Student: Which surface does this antibody Fv cover on its target, a putative Fis-like DNA-binding protein from Piscirickettsia? Here are the sequences.

Target: MSDETEKTLRHHVEDAVAKFLADSEGCHLTNLYEVILKEVEIPLIETALAFTAGNQSETARMLGINRGTLRKKIRQYSIE

Starting Fv: VH: QVQLQQPGAELVKPGASVKLSCKASGYDFTILYIHWVKQRPGHGLEWIGEILPSLGFTNYNEKIQKKATLTADKSSSTAFMQLSSLTSEDSAVYYCARGGSFGKMDVWGAGTTVTVSS VL: DILLTQSPAILSVSPGERVSFSCRASQSITNFLHWYQQRTNGSPRLLIKYAKMLASGIPSRFSGSGSGTDFTLSINSVESEDIANYYCQQGVKYPVTFGSGTKLEIK

Computed backbone of the complex, before any changes:
Amino acid sequence: MSDETEKTLRHHVEDAVAKFLADSEGCHLTNLYEVILKEVEIPLIETALAFTAGNQSETARMLGINRGTLRKKIRQYSIE
Amino acid sequence: QVQLQQPGAELVKPGASVKLSCKASGYDFTILYIHWVKQRPGHGLEWIGEILPSLGFTNYNEKIQKKATLTADKSSSTAFMQLSSLTSEDSAVYYCARGGSFGKMDVWGAGTTVTVSS
Amino acid sequence: DILLTQSPAILSVSPGERVSFSCRASQSITNFLHWYQQRTNGSPRLLIKYAKMLASGIPSRFSGSGSGTDFTLSINSVESEDIANYYCQQGVKYPVTFGSGTKLEIK
């Protein structure tokens, strides 16, 4: 917290989650983990796919996940 | 089949407001941005802004006069854009489009033609 | 703002010819450049994503190239259904911006 002059990925996530919680006043939050995880995973996968020109085998290796898992996430997230 | 459904036309008077709808189907509405794009006759495409329905976050084009307010209703899978204080310069086709990262807009609605006339 | 400059404004070619569309960014956007087709009275349609990747359902006669600031959309054998306006677009930096467009005409 004391290094606010140098923003890290952790600080960006903290800021986004705090904003979401503030904007969700009065709502029951039973799926926060899934909501936040999806918002992180989508740009992660799309950026990796852009880097590999759509090569799913290379993308899976870059992300450190197996190709079947990557294909499931691509379908689940409507990527493309 | 992924679709974004927009009404075809809106006729409004100068100074009034209009609320345009964009109903999504065929995918999880909450996880991708809905962008709004203006196109005047004889002009190109102008980005108005975006909303992420899951988090309610909005970003607007800060380089043009703000006339739009973006909202989303998750229960009906519908995004809305309210345009206020309309003038003849607001007569245009307004598209909604869904997109993931880096502004990629892979599905577009048919557009709503807004005509501001006295 | 990132300005996208498209040239020329109008391209006129014969059926079967190769055609190329130019898009130049005012600053580097690496490969985060997308191309759209818009036929008369139609909505924009994504053709090319991330400078070079063909979008789903797009014919292989379309291709994209470039990185940094200079990008090209190509049609290797123009068909009559390709009569449209073509726009480049970036969204790596806010605001999202489009090029001014290039109209393709068939002689």
């Amino acid at each position: 917290m004391s290094d606010e002059t140098e923003k890290t990925l952790r600080h960006h996530v903290e800021d986004a989650v705090a904003k979401f919680l503030a904007d969700s006043e009065g709502c029951h939050l039973t799926n926060l983990y899934e909501v936040i995880l999806k918002e992180v995973e989508i740009p992660l996968i799309e950026t990796a796919l852009a880097f590999t020109a759509g090569n799913q085998s290379e993308t899976a290796r870059m992300l450190g996940i197996n190709r079947g898992t990557l294909r499931k996430k691509i379908r689940q997230y409507s990527i493309e | 089949q992924v679709q974004l459904q927009q009404p075809g036309a809106e006729l409004v008077k100068p100074g009034a407001s209009v609320k345009l709808s964009c109903k999504a189907s065929g995918y999880d509405f909450t996880i991708l941005y809905i962008h709004w794009v203006k196109q005047r006759p004889g002009h190109g495409l102008e980005w108005i802004g975006e909303i992420l329905p899951s988090l309610g976050f909005t970003n607007y084009n800060e380089k043009i006069q703000k006339k739009a307010t973006l909202t989303a209703d998750k229960s009906s899978s519908t995004a809305f854009m309210q345009l206020s204080s309309l003038t003849s310069e607001d007569s245009a086709v307004y598209y909604c489009a869904r997109g993931g990262s880096f502004g990629k807009m892979d599905v577009w609605g048919a557009g709503t033609t807004v005509t501001v006339s006295s | 703002d990132i300005l996208l400059t498209q040239s020329p404004a109008i391209l006129s070619v014969s059926p079967g010819e190769r055609v190329s569309f130019s898009c130049r960014a005012s600053q580097s956007i690496t490969n985060f450049l997308h191309w759209y087709q818009q036929r008369t009275n139609g909505s924009p349609r994504l053709l090319i994503k991330y400078a070079k990747m063909l979008a789903s359902g797009i014919p292989s006669r379309f291709s994209g190239s470039g990185s940094g600031t200079d990008f090209t959309l190509s049609i290797n054998s123009v068909e009559s259904e390709d009569i449209a306006n073509y726009y480049c677009q970036q969204g790596v930096k806010y605001p999202v911006t489009f090029g001014s467009g290039t109209k393709l005409e068939i002689k």

Tutor: It covers a mostly helical face, running from Lys38 to Ala50 and flanked by Lys19 and Phe20, the loop at Ala53, and the tail from Tyr77 to Glu80. Target residues have no prefix, while H: and L: mark the heavy and light chains, each numbered sequentially. All structures and binding outcomes here are computed, not measured.

Student: What does the swap H:G100D in CDR-H3 do?

Tutor: Predicted affinity falls. The glycine just grazes Glu46, and with aspartate the complex cannot be modelled reliably. A larger, acidic side chain probably sits poorly beside that glutamate.

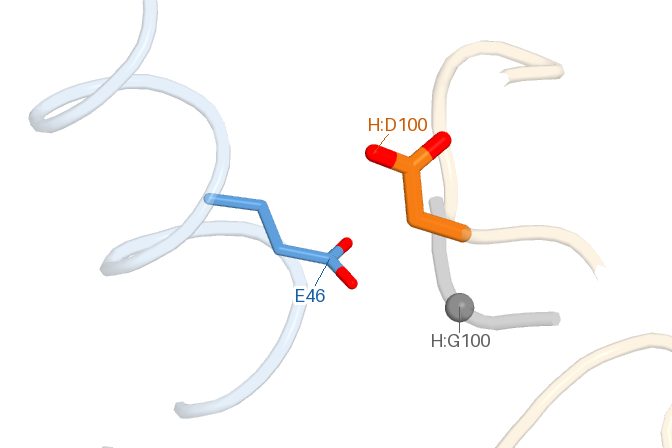
H:G100D beside Glu46, with the old side chain gray, the new one orange and target residues blue. Each close-up shows one of several predicted models, with close polar atoms joined by dashes; some don't hold up in repeat predictions, and the text doesn't count them.

Student: And H:G100A at the same spot?

Tutor: Predicted affinity rises, making this the current lead. Alanine rests against Glu46, so its methyl group plausibly fills a small gap. L:Tyr50 gains a hydrogen bond to Glu46, while H:Ser101 loses both of its own.

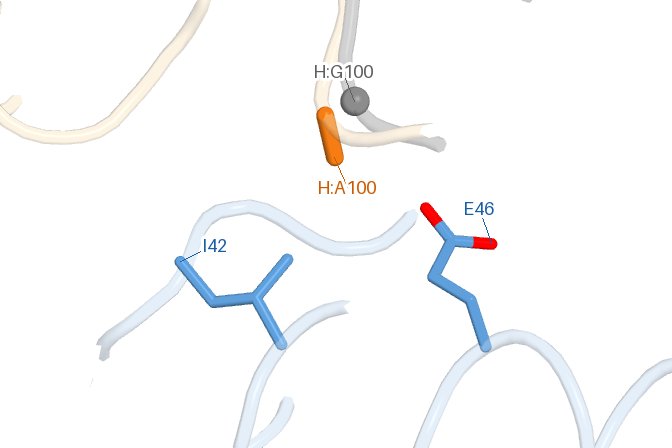
H:G100A with Ile42 and Glu46.

Student: What about L:K93S in CDR-L3?

Tutor: Predicted affinity holds about level, and the lead stays. Neither lysine nor serine keeps a lasting contact with the target, which likely explains why the charge matters little.

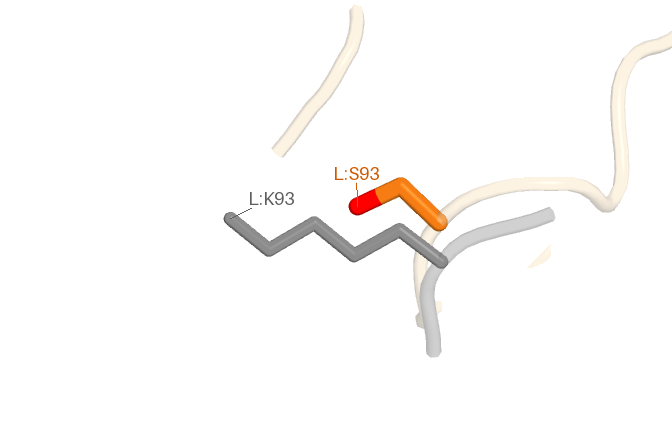
L:K93S, with no target residue near enough to show.

Student: How does H:L32F in CDR-H1 fare?

Tutor: It lowers predicted affinity. Leucine brushes Tyr77 and Ser78, while the phenylalanine variant has no dependable placement. The rigid ring may be hard to accommodate in this lead.

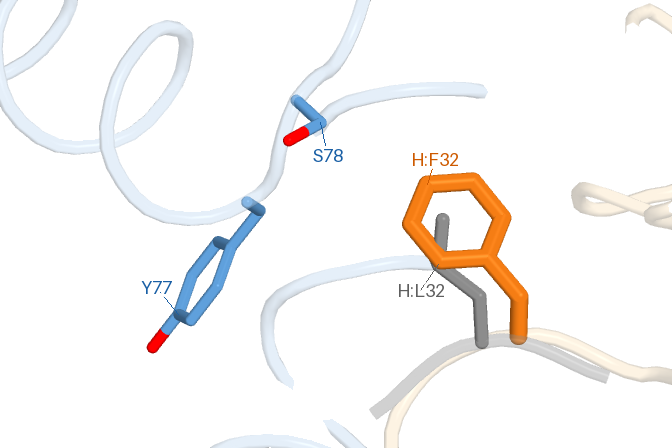
H:L32F with Tyr77 and Ser78.

Student: What happens with H:F57H in CDR-H2?

Tutor: Predicted affinity is essentially unchanged, so the lead keeps phenylalanine. That ring lies against Ala16, Lys19 and Phe20, whereas histidine retains only Phe20. Perhaps the ring-to-ring contact is the useful part.

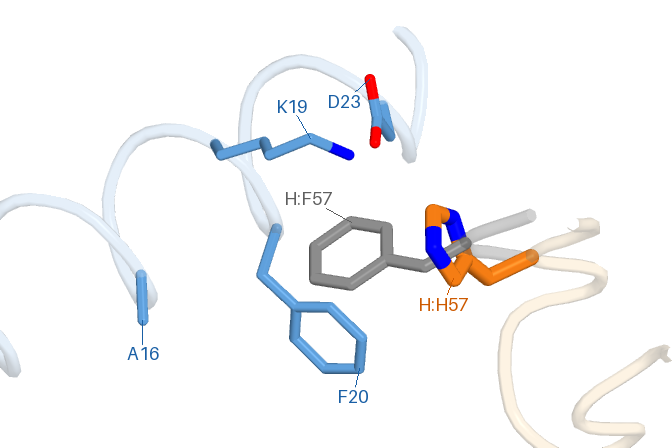
H:F57H with Ala16, Lys19, Phe20 and Asp23.

Student: And the step H:I31K, in CDR-H1?

Tutor: Predicted affinity falls sharply. Isoleucine leans on Tyr77, but lysine leaves the binding arrangement uncertain. A positive charge is probably unwelcome near Lys38 and the hydrophobic Ile42.

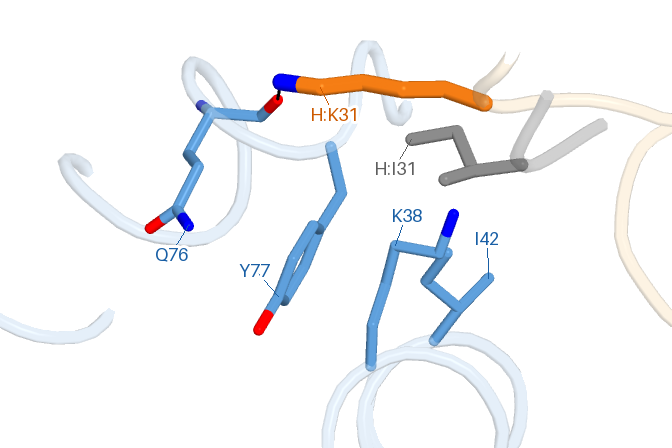
H:I31K with Lys38, Ile42, Gln76 and Tyr77.

Student: What does H:F102M do in CDR-H3?

Tutor: It brings a steep fall in predicted affinity. Phenylalanine only skims Pro43, Glu46 and Thr47, yet with methionine no trustworthy complex emerges. A flat ring may offer a shape that a flexible chain cannot.

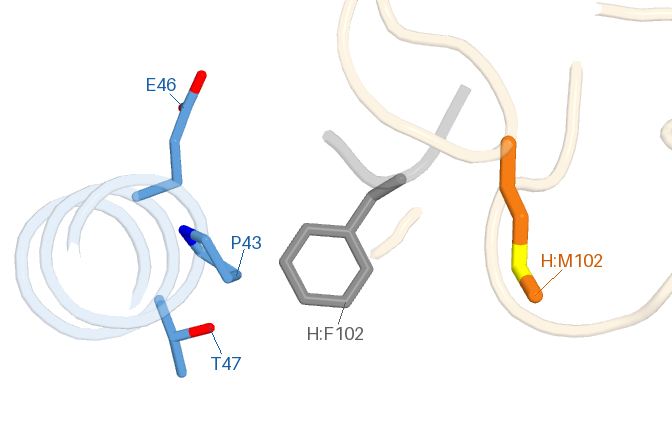
H:F102M laid onto the earlier design's pose, with Pro43, Glu46 and Thr47.

Student: Suppose H:I31M and H:F57W come together?

Tutor: For the pair, predicted affinity falls. Methionine keeps Tyr77 and adds Lys38, while tryptophan loses Ala16 and Lys19 and hardly reaches Phe20. The bulkier ring may fit badly, but this step cannot separate the two swaps.

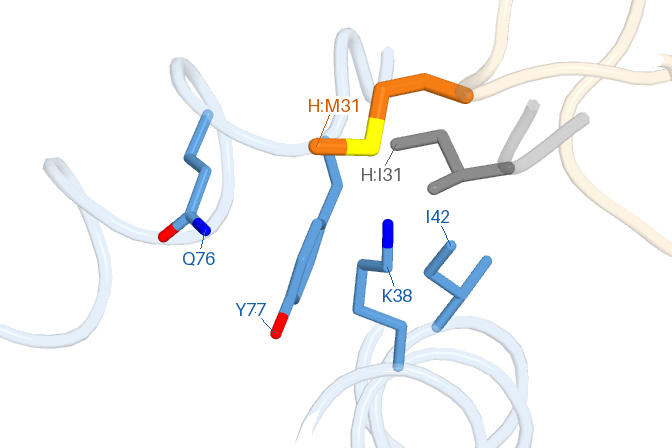
H:I31M with Lys38, Ile42, Gln76 and Tyr77.

Student: How about H:K104Y in CDR-H3?

Tutor: Predicted affinity falls. The lysine forms a salt bridge with Glu46 and a hydrogen bond to the Glu80 backbone. With tyrosine the placement is unreliable, plausibly because a bulky neutral ring replaces a positive charge between two acidic residues.

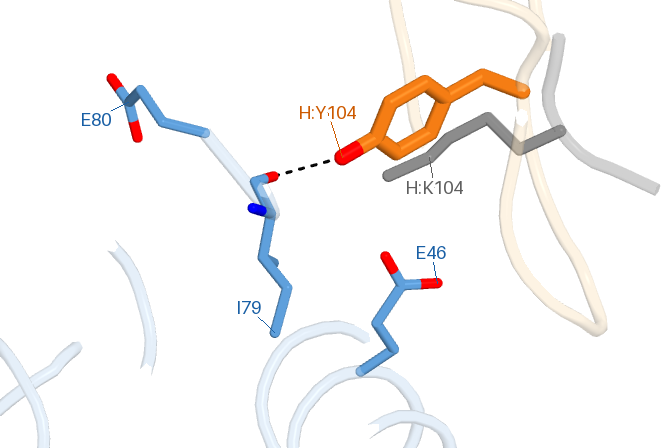
H:K104Y with Glu46, Ile79 and Glu80.

Student: And L:Y50R in CDR-L2?

Tutor: The fall in predicted affinity is large. Tyrosine hydrogen-bonds to Glu46 and covers Ala50, whereas the arginine variant finds no convincing fit. Arginine could in principle pair with glutamate, so the ring's snug fit on the helix may matter more.

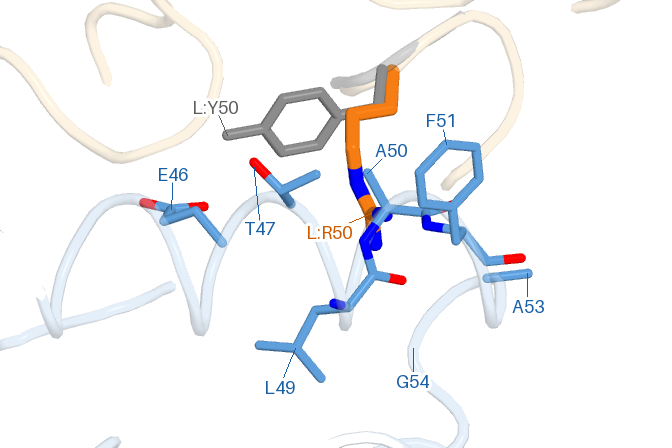
L:Y50R laid onto the earlier design's pose, with target residues including Glu46, Thr47 and Ala50.

Student: What comes of H:A100N?

Tutor: Predicted affinity falls a long way. Alanine nestles against Glu46, and asparagine leaves the complex poorly defined. Since both aspartate and neutral asparagine do badly, limited room seems a better explanation than charge alone.

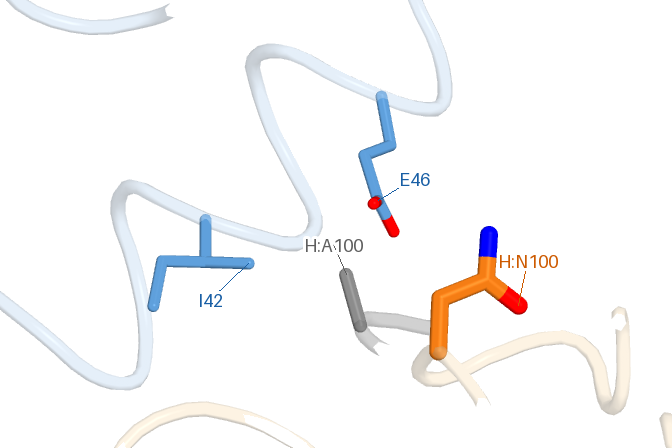
H:A100N with Ile42 and Glu46.

Student: And H:F102G?

Tutor: Here predicted affinity falls heavily. Glycine removes the ring beside Pro43, Glu46 and Thr47, and the binder has no settled position. Lost surface and a floppier loop could both contribute.

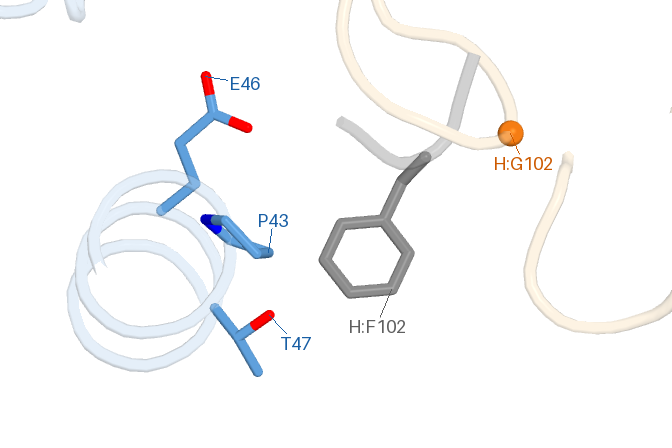
H:F102G with Pro43, Glu46 and Thr47.

Student: What about H:F102H?

Tutor: Predicted affinity rises, and this becomes the current lead, with H:Ala100 retained. Where phenylalanine made glancing contacts, histidine sits against Thr47 and hydrogen-bonds to it. L:Tyr50 also settles against Glu46. Histidine seems to keep the flat shape that methionine and glycine lack, while adding a partner for threonine's hydroxyl.

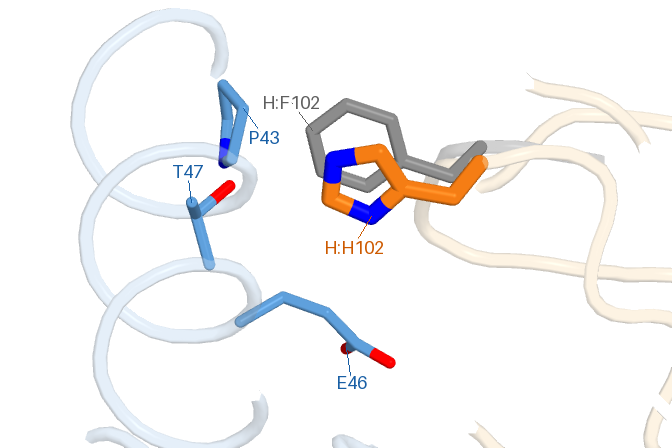
H:F102H with Pro43, Glu46 and Thr47.

Student: What does H:L32F do on this lead?

Tutor: This time predicted affinity rises, and the swap is carried forward. Leucine's faint contacts with Tyr77 and Ser78 give way to a ring resting on Ser78. H:Thr30 gains a hydrogen bond to Lys38, H:Ile31 meets Lys38 too, and H:Ser101 regains its backbone hydrogen bond to Glu46. Meanwhile, Glu46 loses its salt bridge with H:Lys104 and its hydrogen bond with L:Tyr50, and framework L:Lys49 stops pressing against Glu80.

The only difference from the earlier attempt is H:His102, which may let the binder sit in a way that accommodates the ring. A swap's effect can depend on the rest of the design.

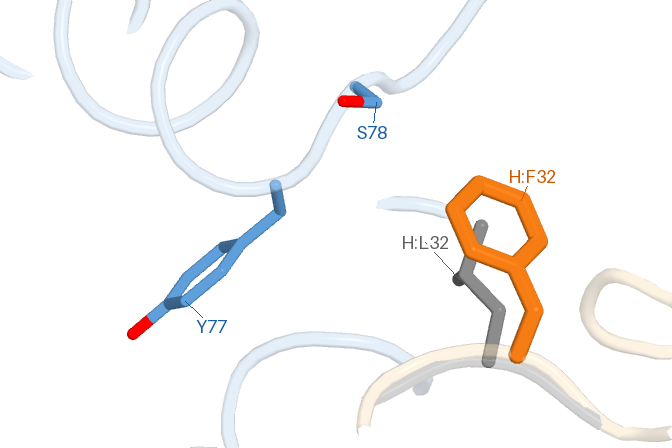
H:L32F with Tyr77 and Ser78.

Student: How does L:V92L in CDR-L3 turn out?

Tutor: Predicted affinity falls steeply. Valine has no persistent target contact, while leucine brushes Met1 and Ser2. L:Tyr94 also meets Met1, and L:Lys49 trades its hydrogen bond to the Glu80 backbone for simple contact with that residue. H:Thr30 loses its bond to Lys38. The binder may be shifting, though these contacts do not fully explain so large a fall.

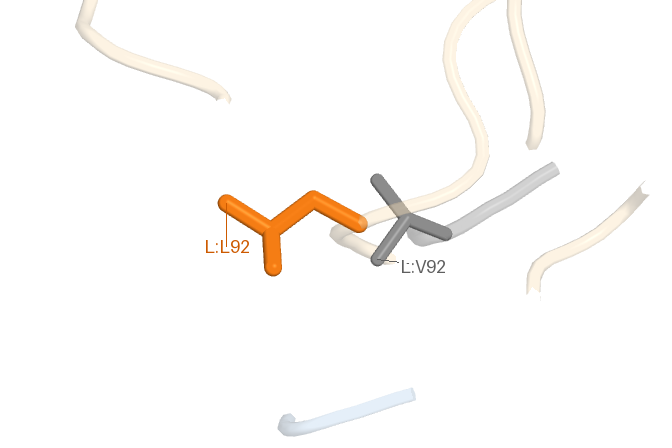
L:V92L, with no target residue near enough to show.

Student: And H:I31Q together with L:K52T in CDR-L2?

Tutor: With both, predicted affinity rises, giving a new lead. Isoleucine touches Lys38, Ile42 and Tyr77. Glutamine keeps the latter two and adds a hydrogen bond to the Gln76 backbone, plausibly because its neutral amide offers polarity without lysine's charge. Light-chain position 52 has no stable target contact before or after. The new bond is a tempting explanation, but neither swap appears alone, so the credit is shared.

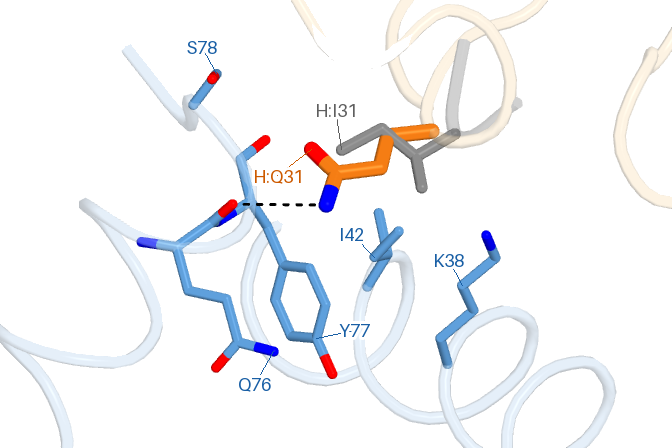
H:I31Q with Lys38, Ile42, Gln76, Tyr77 and Ser78.

Student: Which design comes out best overall?

Tutor: That last lead, carrying H:I31Q, H:L32F, H:G100A, H:F102H and L:K52T. Its predicted affinity is far above that of the start, and its interface is modelled with confidence.

Final Fv: VH: QVQLQQPGAELVKPGASVKLSCKASGYDFTQFYIHWVKQRPGHGLEWIGEILPSLGFTNYNEKIQKKATLTADKSSSTAFMQLSSLTSEDSAVYYCARGASHGKMDVWGAGTTVTVSS VL: DILLTQSPAILSVSPGERVSFSCRASQSITNFLHWYQQRTNGSPRLLIKYATMLASGIPSRFSGSGSGTDFTLSINSVESEDIANYYCQQGVKYPVTFGSGTKLEIK

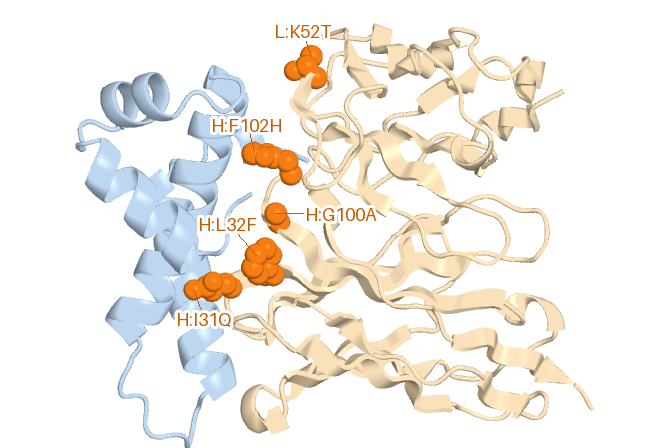
The whole final complex, with the target pale blue, the binder pale orange and the changed side chains as orange spheres.

Student: So what does this target want from a binder?

Tutor: Along the central helix, the predictions favor alanine at H:100, serine at H:101 to hydrogen-bond with Glu46, a polar ring at H:102 for Thr47, and tyrosine at L:50 over Ala50. They prefer lysine to tyrosine at H:104, although its salt bridge is absent from the final model.

Toward the tail, they favor phenylalanine at H:32 when H:His102 is present, and glutamine at H:31, seen only alongside L:Thr52. At the other edge, phenylalanine or histidine at H:57 suits Phe20.

Several untested positions also support the modelled interface. H:Leu52 and H:Leu55 lie against Glu39, which hydrogen-bonds to H:Ser54, and H:Thr30 bonds to Lys38. L:Asn31 and L:Lys49 bond to the backbones of Ala50 and Glu80 respectively, and L:Met53 covers Ala53. H:Asp106 remains a possible weak point, close to the like-charged Glu80.

The predictions argue against aspartate or asparagine at H:100, lysine at H:31, losing the ring at H:102, arginine at L:50 and leucine at L:92. Overall, they favor a close fit with well-placed neutral hydrogen-bonding groups.